Substitutions in a minibinder against kanamycin kinase

The target is kanamycin kinase from an unclassified Anaerococcus: MDKEYNLKKYLSSHTKEENYKLGLKFGEYLRNIHQNKAKNNINSYDLFNTKSNYLFYRHGLSDDIGDNDYILVDYINQNKHLTKNIESKRIIGQVNFENILLDDDNNFLIINKENFLYGDPTFDFTNINKISKISEDFSKACYKSYFLDKKAPIKFFRLLAMYQAYIILEDIVNKRDGSDRYLTDDEFEYLLKTYDHFNNIIPRRIKESN

The starting design is a 72-residue minibinder: RRRFRRRLTPEQRERIREILRQYGDVRNPKAREALQRIVDDPDATLAEFHEVMKLLLDAQELPILAALMQAL

Predicted structure:
């Protein structure tokens, strides 16, 4: 596959209609990934509780704790119990869209991932949140095809906001301690704005379409 | 990075050593090797420990992750 023929470049150079059609394909692709059960019966709560508690430890090492950090910490702690009954599935996890290649038929291949990840399928919609900065039409189409034209339940959006809060807090901590960052500054600001600095659990984009 | 230059205490390194004995089947060979280097190096830093934690988080090795968090 040509590494220059990737999802990021496609969405940046094609029409709204073309991006919507590709989004329908990606939502189906994502749904198919999420049908694969975890090999080791990894508990979604145990996984996320461990990840978030380690992030909270790293956050506590910082001398530069911001006023709004605890909004993120509190939201995560208030909602992580929602993962207790979620069967772990194969998921993509955090991904850079330059690493999602397209073949000649616009089928997807993810490169630079050495291992399968397992967890709550909802986590992968943090990728859809991030890509919506490039194309809202792609993101809307992903929801449509993933949920088979049905509305996602409120619990889905509560979990998604929690996973988004995790990613944003992680980026804050990574920036403070000099670790590699998953988000660019523009993506960070976009995601904070999307969630109204976590004064609002459902993104404006989703509110407006409902 | 500056906040992660701190060395692990000898007590922390000893707790990590005991965890490595207890969890002999660490399935990520890079993480196992890095933990052994940290145990053997009195100058090992929190930054080096964080890099191991990233490997184990990516490999989703929950039992040893939970134990290592308690060693800190």
């Amino acid at each position: 596959m040509d590494k220059e023929y990737n999802l990021k470049k496609y969405l940046s150079s094609h029409t709204k209609e073309e991006n919507y059609k590709l989004g329908l394909k990606f939502g189906e692709y994502l749904r198919n990934i999420h049908q694969n059960k975890a090999k080791n019966n990894i508990n979604s709560y145990d996984l996320f509780n461990t990840k978030s508690n380690y992030l909270f430890y790293r956050h506590g090492l910082s001398d530069d704790i911001g006023d709004n950090d605890y909004i993120l910490v509190d939201y995560i702690n208030q909602n992580k119990h929602l993962t207790k009954n979620i069967e772990s599935k194969r998921i993509i996890g955090q991904v850079n869209f330059e690493n999602i290649l397209l073949d000649d038929d616009n089928n997807f291949l993810i490169i630079n991932k050495e291992n399968f990840l397992y967890g709550d399928p909802t986590f992968d919609f943090t990728n859809i949140n991030k890509i919506s900065k490039i194309s809202e039409d792609f993101s809307k189409a992903c929801y449509k095809s993933y949920f088979l034209d049905k509305k996602a339940p409120i619990k889905f959006f509560r979990l998604l906001a929690m996973y988004q809060a995790y990613i944003i807090l992680e980026d804050i901590v990574n920036k403070r301690d000099g670790s590699d960052r998953y988000l660019t500054d523009d993506e960070f600001e976009y995601l904070l704005k999307t969630y109204d600095h976590f004064n609002n659990i459902i993104p404006r984009r989703i509110k407006e379409s409902n | 990075r500056r906040r992660f230059r701190r060395r692990l205490t000898p007590e922390q390194r000893e707790r990590i050593r005991e965890i490595l004995r207890q969890y002999g089947d660490v399935r990520n060979p890079k993480a196992r090797e890095a933990l052994q280097r940290i145990v053997d190096d009195p100058d090992a830093t929190l930054a080096e420990f964080h890099e191991v934690m990233k490997l184990l988080l990516d490999a989703q090795e929950l039992p040893i992750l939970a134990a290592l968090m308690q060693a800190l």

The site centres on a helical stretch of the target bearing Leu47, Thr50, Lys51, Tyr54, Tyr57 and Arg58, flanked by Asp63, Tyr118 and Asp177. The binder meets it with its third and fourth helices and nearby loops. All structures and binding changes here are computed, not measured.

Each mutant is made from, and compared with, the best design so far. Substituted residues are always the binder's, and their contact partners the target's.

The first mutant changes methionine 69, which lies in the fourth helix against Asn53 and Tyr54, to isoleucine. Predicted target engagement improves, and the substitution is kept. Ile69 touches Thr50 and Tyr54, and its stiffer, branched side chain may fit this surface better.

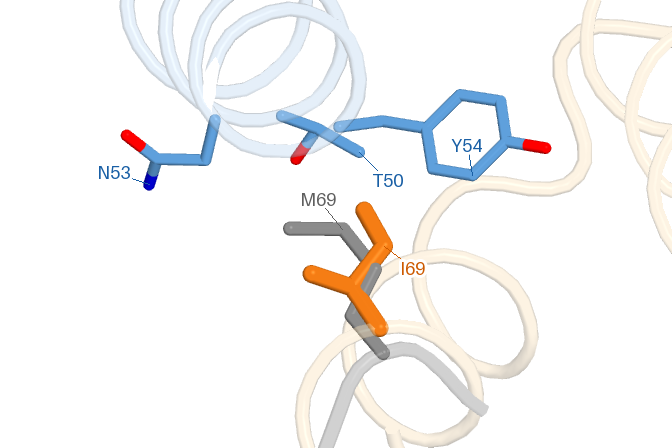
Methionine 69 (gray) to isoleucine (orange), with target Thr50, Asn53 and Tyr54 (blue). These views use one predicted model apiece and draw its polar contacts as dashes; the text follows the consensus of the predictions, so the two can differ.

Arginine 1, in the N-terminal loop and just grazing Arg176, Asp177 and Gly178, changes to serine. The modelled complex is about equally stable, so arginine stays. Ser1 hydrogen-bonds to the Leu61 backbone, but binder Leu72 leaves Tyr54, perhaps offsetting the gain.

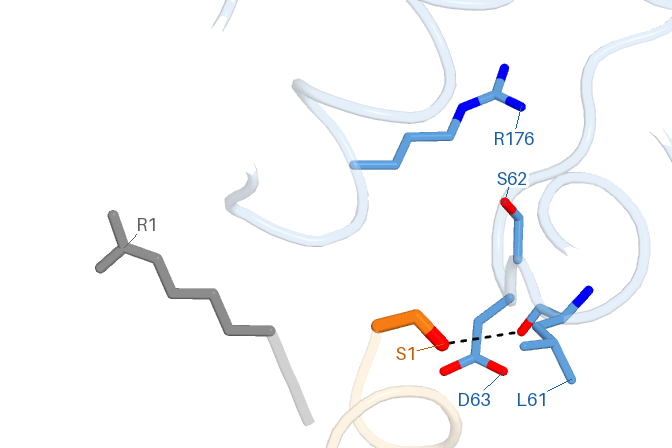
Arginine 1 to serine, old binder overlaid on the new pose, with target Leu61, Ser62, Asp63 and Arg176.

Next, phenylalanine 4, on Leu61 and Asp177, changes to tyrosine, and third-helix lysine 54 and leucine 57 to aspartate. The lysine has no steady partner, while the leucine touches Tyr54. The prediction is a large setback. Asp57 forms a salt bridge with Lys51 but approaches the like-charged Glu170, and the binder shifts, taking its His50 off Tyr54 and Arg58. That displacement may be the cost.

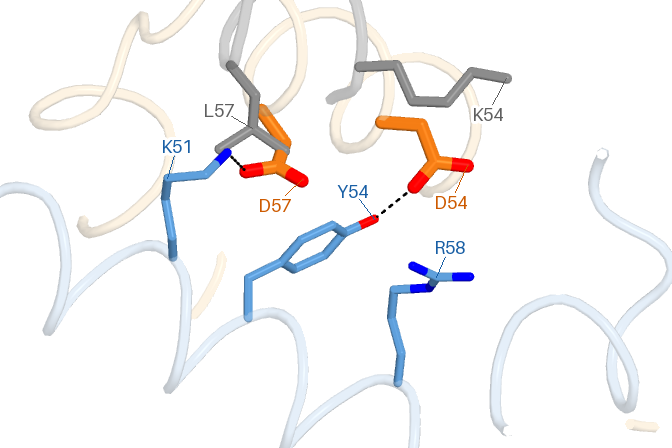
Lysine 54 and leucine 57 to aspartate, with target Lys51, Tyr54 and Arg58.

Leucine 46, in the third helix and only brushing Tyr57 and Leu61, changes to valine. The result is predicted to be a far looser binder. It cannot be placed reliably on the target, which such marginal contacts do not explain.

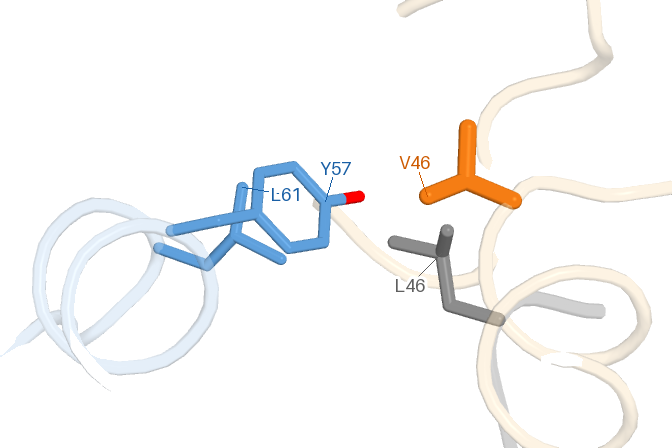
Leucine 46 to valine, with target Tyr57 and Leu61.

Arginine 1 to serine returns with histidine 50 to valine and leucine 72 to threonine. Third-helix His50 hydrogen-bonds to Tyr54 and touches Arg58; terminal Leu72 rests on Tyr54 and Tyr57. Computed engagement improves, and all three are kept. Val50 nestles against Tyr54, Tyr57 and Arg58, while Thr72 hydrogen-bonds to Tyr57 and Ser1 to the Leu61 backbone. Serine alone was neutral, so the other two probably contribute, in unknown shares.

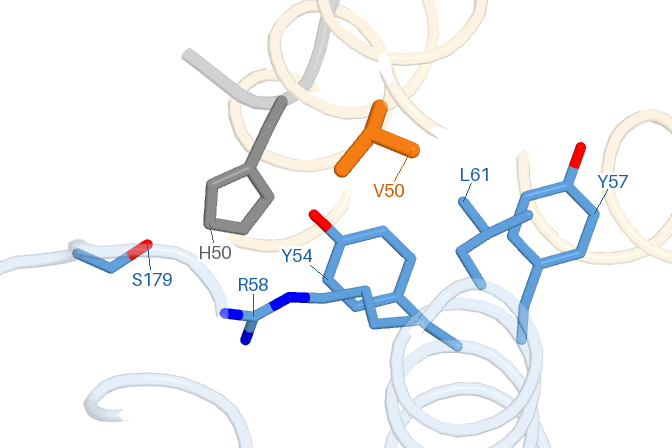
Histidine 50 to valine, with target Tyr54, Tyr57, Arg58 and Leu61.

Phenylalanine 4 to tyrosine is retried with lysine 54 and leucine 57 to aspartate. Phe4 still touches Leu61 and Asp177, Lys54 now meets Tyr54, and Leu57 spans Lys51 and Tyr54. The predicted complex is much less stable. No dependable arrangement emerges, so contacts cannot show why.

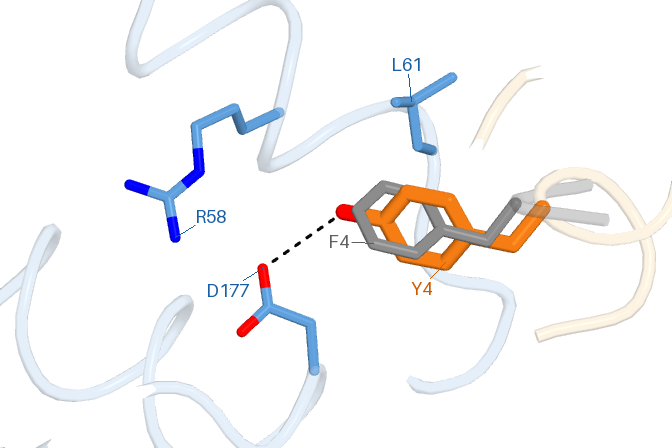
Phenylalanine 4 to tyrosine, with target Arg58, Leu61 and Asp177.

Phenylalanine 4 to tyrosine now joins glycine 24 to proline, in a loop without steady contacts, and valine 50 to methionine, beside Tyr54, Tyr57 and Arg58. This is a large computed setback. Tyr4 gains a hydrogen bond to Asp177 and Met50 reaches Leu61, but binder Ser1 loses its bond there. Methionine may crowd the site, or proline may strain its loop.

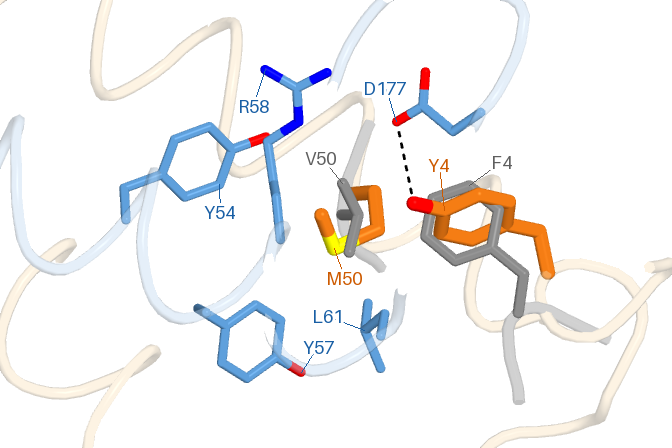
Valine 50 to methionine and phenylalanine 4 to tyrosine, with target Tyr54, Tyr57, Arg58, Leu61 and Asp177.

Serine 1, bonded to Leu61, changes to leucine; isoleucine 69, on Asn53 and Tyr54, to phenylalanine; and threonine 72, bonded to Tyr57, to valine. Far looser binding is expected. Phe69 adds contact with Thr50, but both ends of the binder lose their hydrogen bonds, plausibly because the hydroxyl groups are gone.

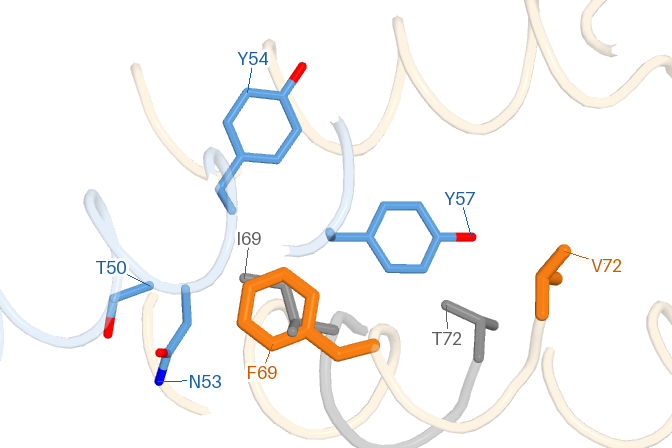
Isoleucine 69 to phenylalanine and threonine 72 to valine, with target Thr50, Asn53, Tyr54 and Tyr57.

Phenylalanine 4, on Leu61 and Asp177, changes to tyrosine; leucine 46, now on Leu61, to valine; and alanine 47, without a partner, to arginine. Predicted engagement improves, and all three carry forward. Tyr4 adds a hydrogen bond to Asp177, Arg47 grazes that acid, and Val46 stays on Leu61. Better complementing Asp177 may help, though no substitution is isolated. Tyr4 and Val46 both appeared in earlier setbacks, so context seems to matter.

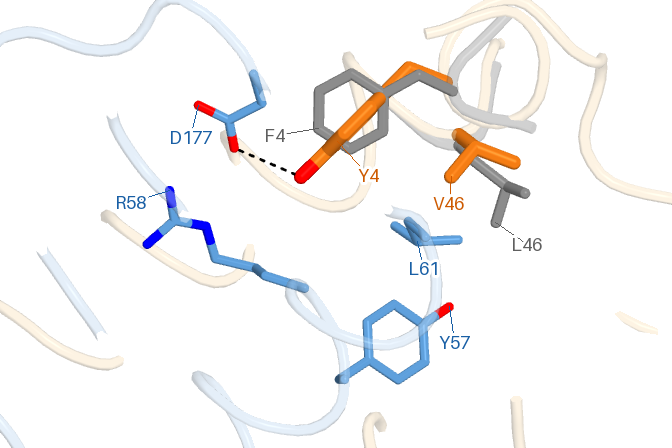
Phenylalanine 4 to tyrosine and leucine 46 to valine, with target Tyr57, Arg58, Leu61 and Asp177.

Phenylalanine 49, skimming Tyr57 from the third helix, changes to leucine, while lysine 54 and leucine 57, both on Tyr54, change to aspartate. The modelled complex is about as stable, and nothing is adopted. Asp54 hydrogen-bonds to Tyr54 and Asp57 pairs with Lys51, perhaps compensating in this background for the packing that binder Val50 loses.

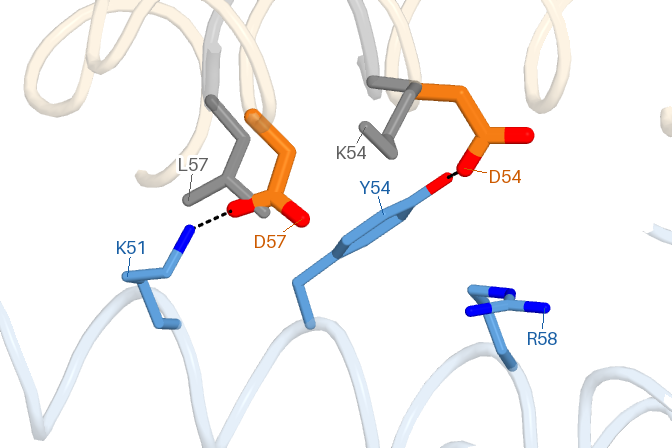
Lysine 54 and leucine 57 to aspartate, with target Lys51, Tyr54 and Arg58.

Phenylalanine 49 to leucine and leucine 57 to aspartate recur with arginine 27 to glutamate, at a loop position brushing Asn40. The prediction is a large setback. Asp57 hardly reaches Lys51, and binder Val50 and Lys54 come off Tyr54. This time the lost packing seems to have too little polar compensation.

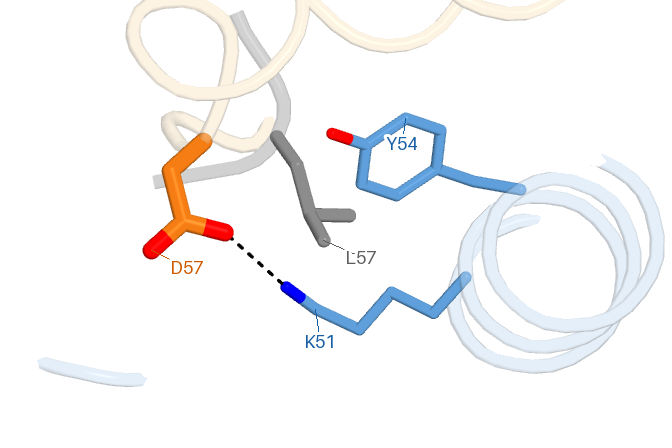
Leucine 57 to aspartate, with target Lys51 and Tyr54.

Methionine 53, on Tyr54 and Tyr57, changes to arginine; leucine 62, on Leu47 and Thr50, to alanine; and isoleucine 69, on Asn53 and Tyr54, to tyrosine. The mutant is predicted to bind far more loosely. Its placement is uncertain, possibly because nonpolar contacts on both helices are disturbed together.

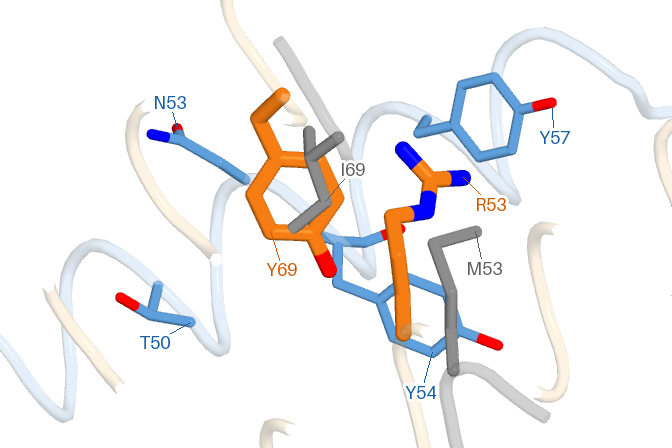
Isoleucine 69 to tyrosine and methionine 53 to arginine, with target Thr50, Asn53, Tyr54 and Tyr57.

Serine 1, now bonded to Leu61 and Asp63, changes to methionine; valine 46, on Leu61, to isoleucine; and valine 50, on Tyr54, Tyr57 and Arg58, to glutamine. Computed engagement falls sharply. Gln50 misses Tyr57, and binder positions 1, 3, 4 and 72 lose hydrogen bonds, so the damage is probably distributed.

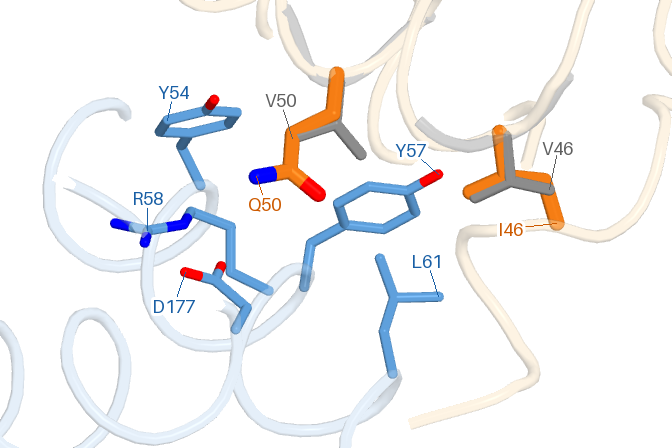
Valine 50 to glutamine and valine 46 to isoleucine, with target Tyr54, Tyr57, Arg58 and Leu61.

Arginine 2, whose backbone bonds to Asp63, changes to tyrosine; valine 50, against the two tyrosines and Arg58, to alanine; and leucine 57, on Lys51 and Tyr54, to isoleucine. The predicted complex is much less stable. Ile57 keeps its partners, but Ala50 loses the side-chain packing and the binder's N-terminus releases Asp63. Either loss could be responsible.

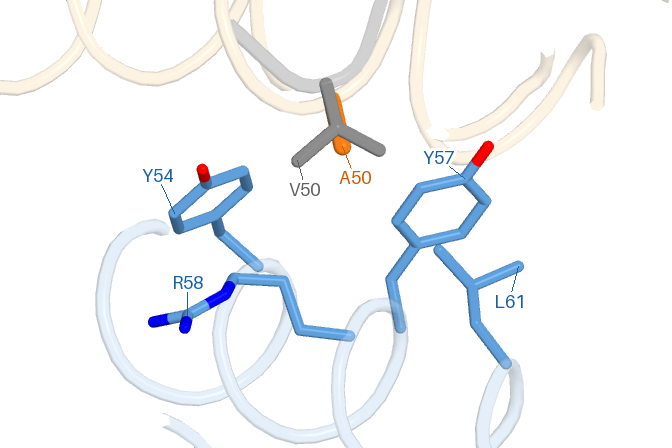
Valine 50 to alanine, with target Tyr54, Tyr57, Arg58 and Leu61.

Glutamine 60, a loop residue touching Leu47 and bonded to the Tyr118 backbone, changes to tryptophan. The change is computed to be neutral and is not kept. Trp60 covers Ile42, Leu47, Leu117 and Tyr118, apparently trading hydrogen bonding for broader packing.

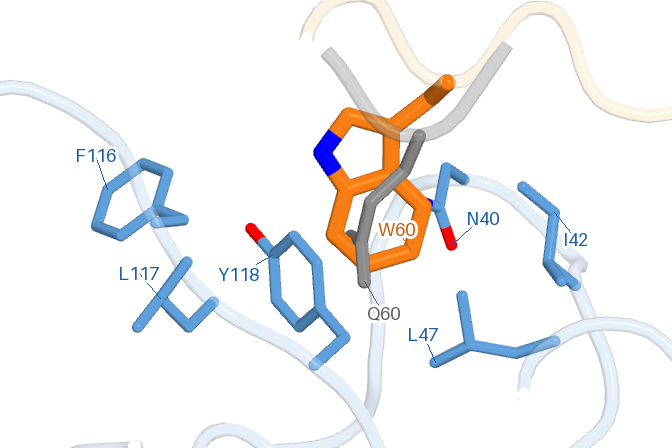
Glutamine 60 to tryptophan, with target Ile42, Leu47, Leu117 and Tyr118.

Arginine 3, bonded to the Gly60 and Ser62 backbones, changes to alanine; valine 50, on the tyrosines and Arg58, to glutamate; and glutamine 60, bonded to Tyr118, to aspartate. Far looser binding is predicted. Glu50 forms a salt bridge with Arg58, but the bonds to the target's backbone vanish, which may outweigh it.

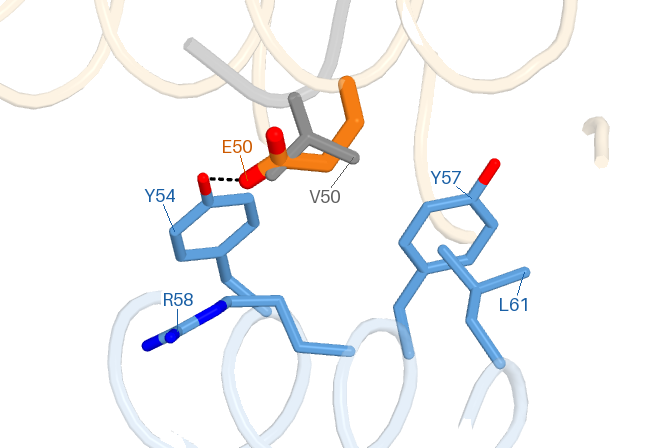
Valine 50 to glutamate, with target Tyr54, Tyr57, Arg58 and Leu61.

Leucine 62, meeting Leu47 and Thr50 from the fourth helix, changes to asparagine. Modelled engagement is comparable, so leucine stays. Asn62 keeps both partners and hydrogen-bonds to Thr50 and the Leu47 backbone, likely repaying the cost of placing a polar group there.

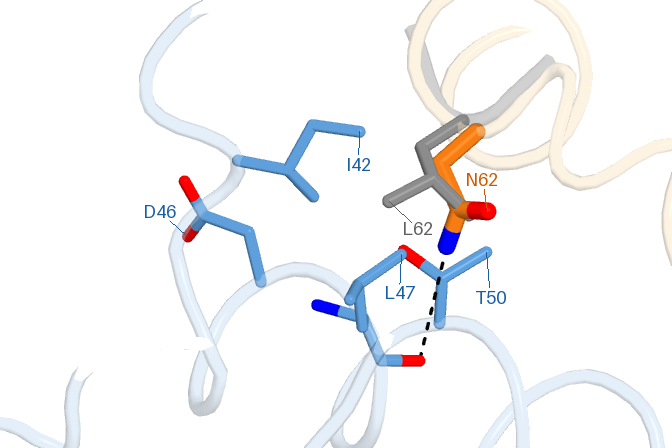
Leucine 62 to asparagine, with target Ile42, Asp46, Leu47 and Thr50.

Arginine 27, grazing Asn40, changes to isoleucine; arginine 47, grazing Asp177, to methionine; and isoleucine 69, on Asn53 and Tyr54, to phenylalanine. The computed complex is much less stable. Phe69 retains those partners, but binder Thr72 loses its bond to Tyr57. The larger ring may displace the binder's tail, or the lost positive charges may matter.

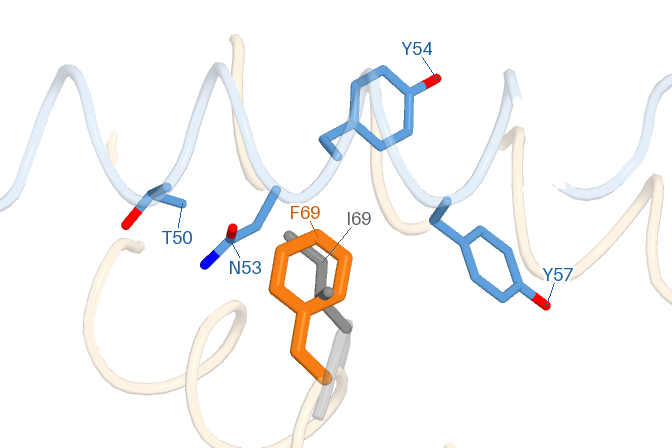
Isoleucine 69 to phenylalanine, with target Thr50, Asn53, Tyr54 and Tyr57.

The best design overall, predicted to bind far better than the start, carries Ser1, Tyr4, Val46, Arg47, Val50, Ile69 and Thr72: SRRYRRRLTPEQRERIREILRQYGDVRNPKAREALQRIVDDPDATVREFVEVMKLLLDAQELPILAALIQAT

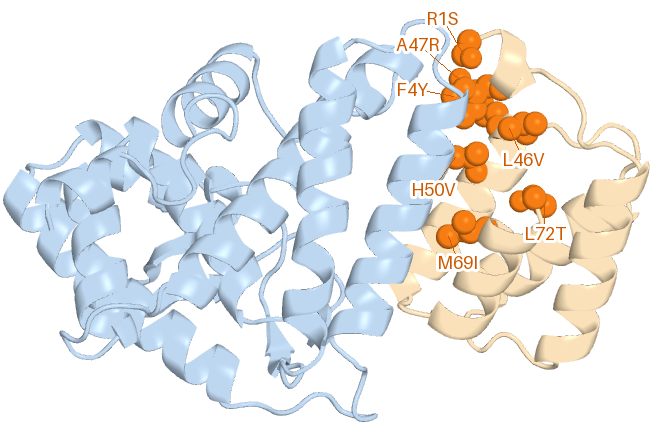
The final complex, with the target pale blue, the binder pale orange and side chains that differ from the start as orange spheres.

The predictions favor a binder that covers target Tyr54 and Tyr57 with moderately sized nonpolar side chains: Val50, Met53, Leu57 and Ile69. Ile69 is the only gain shown in isolation. Around this core they favor hydrogen bonds, from Ser1 and Arg3 to the target's Gly60 to Asp63 stretch, from Tyr4 to Asp177, and from Thr72 to Tyr57. Binder positions 60 and 62 can trade between polar and nonpolar contacts.

The predictions discourage replacing binder Val50, putting aromatic rings at position 69, or removing the hydroxyls at either end, although this evidence comes from combined substitutions. Aspartate at binder position 57 is at best tolerated, and no mutant with a new salt bridge improves predicted binding.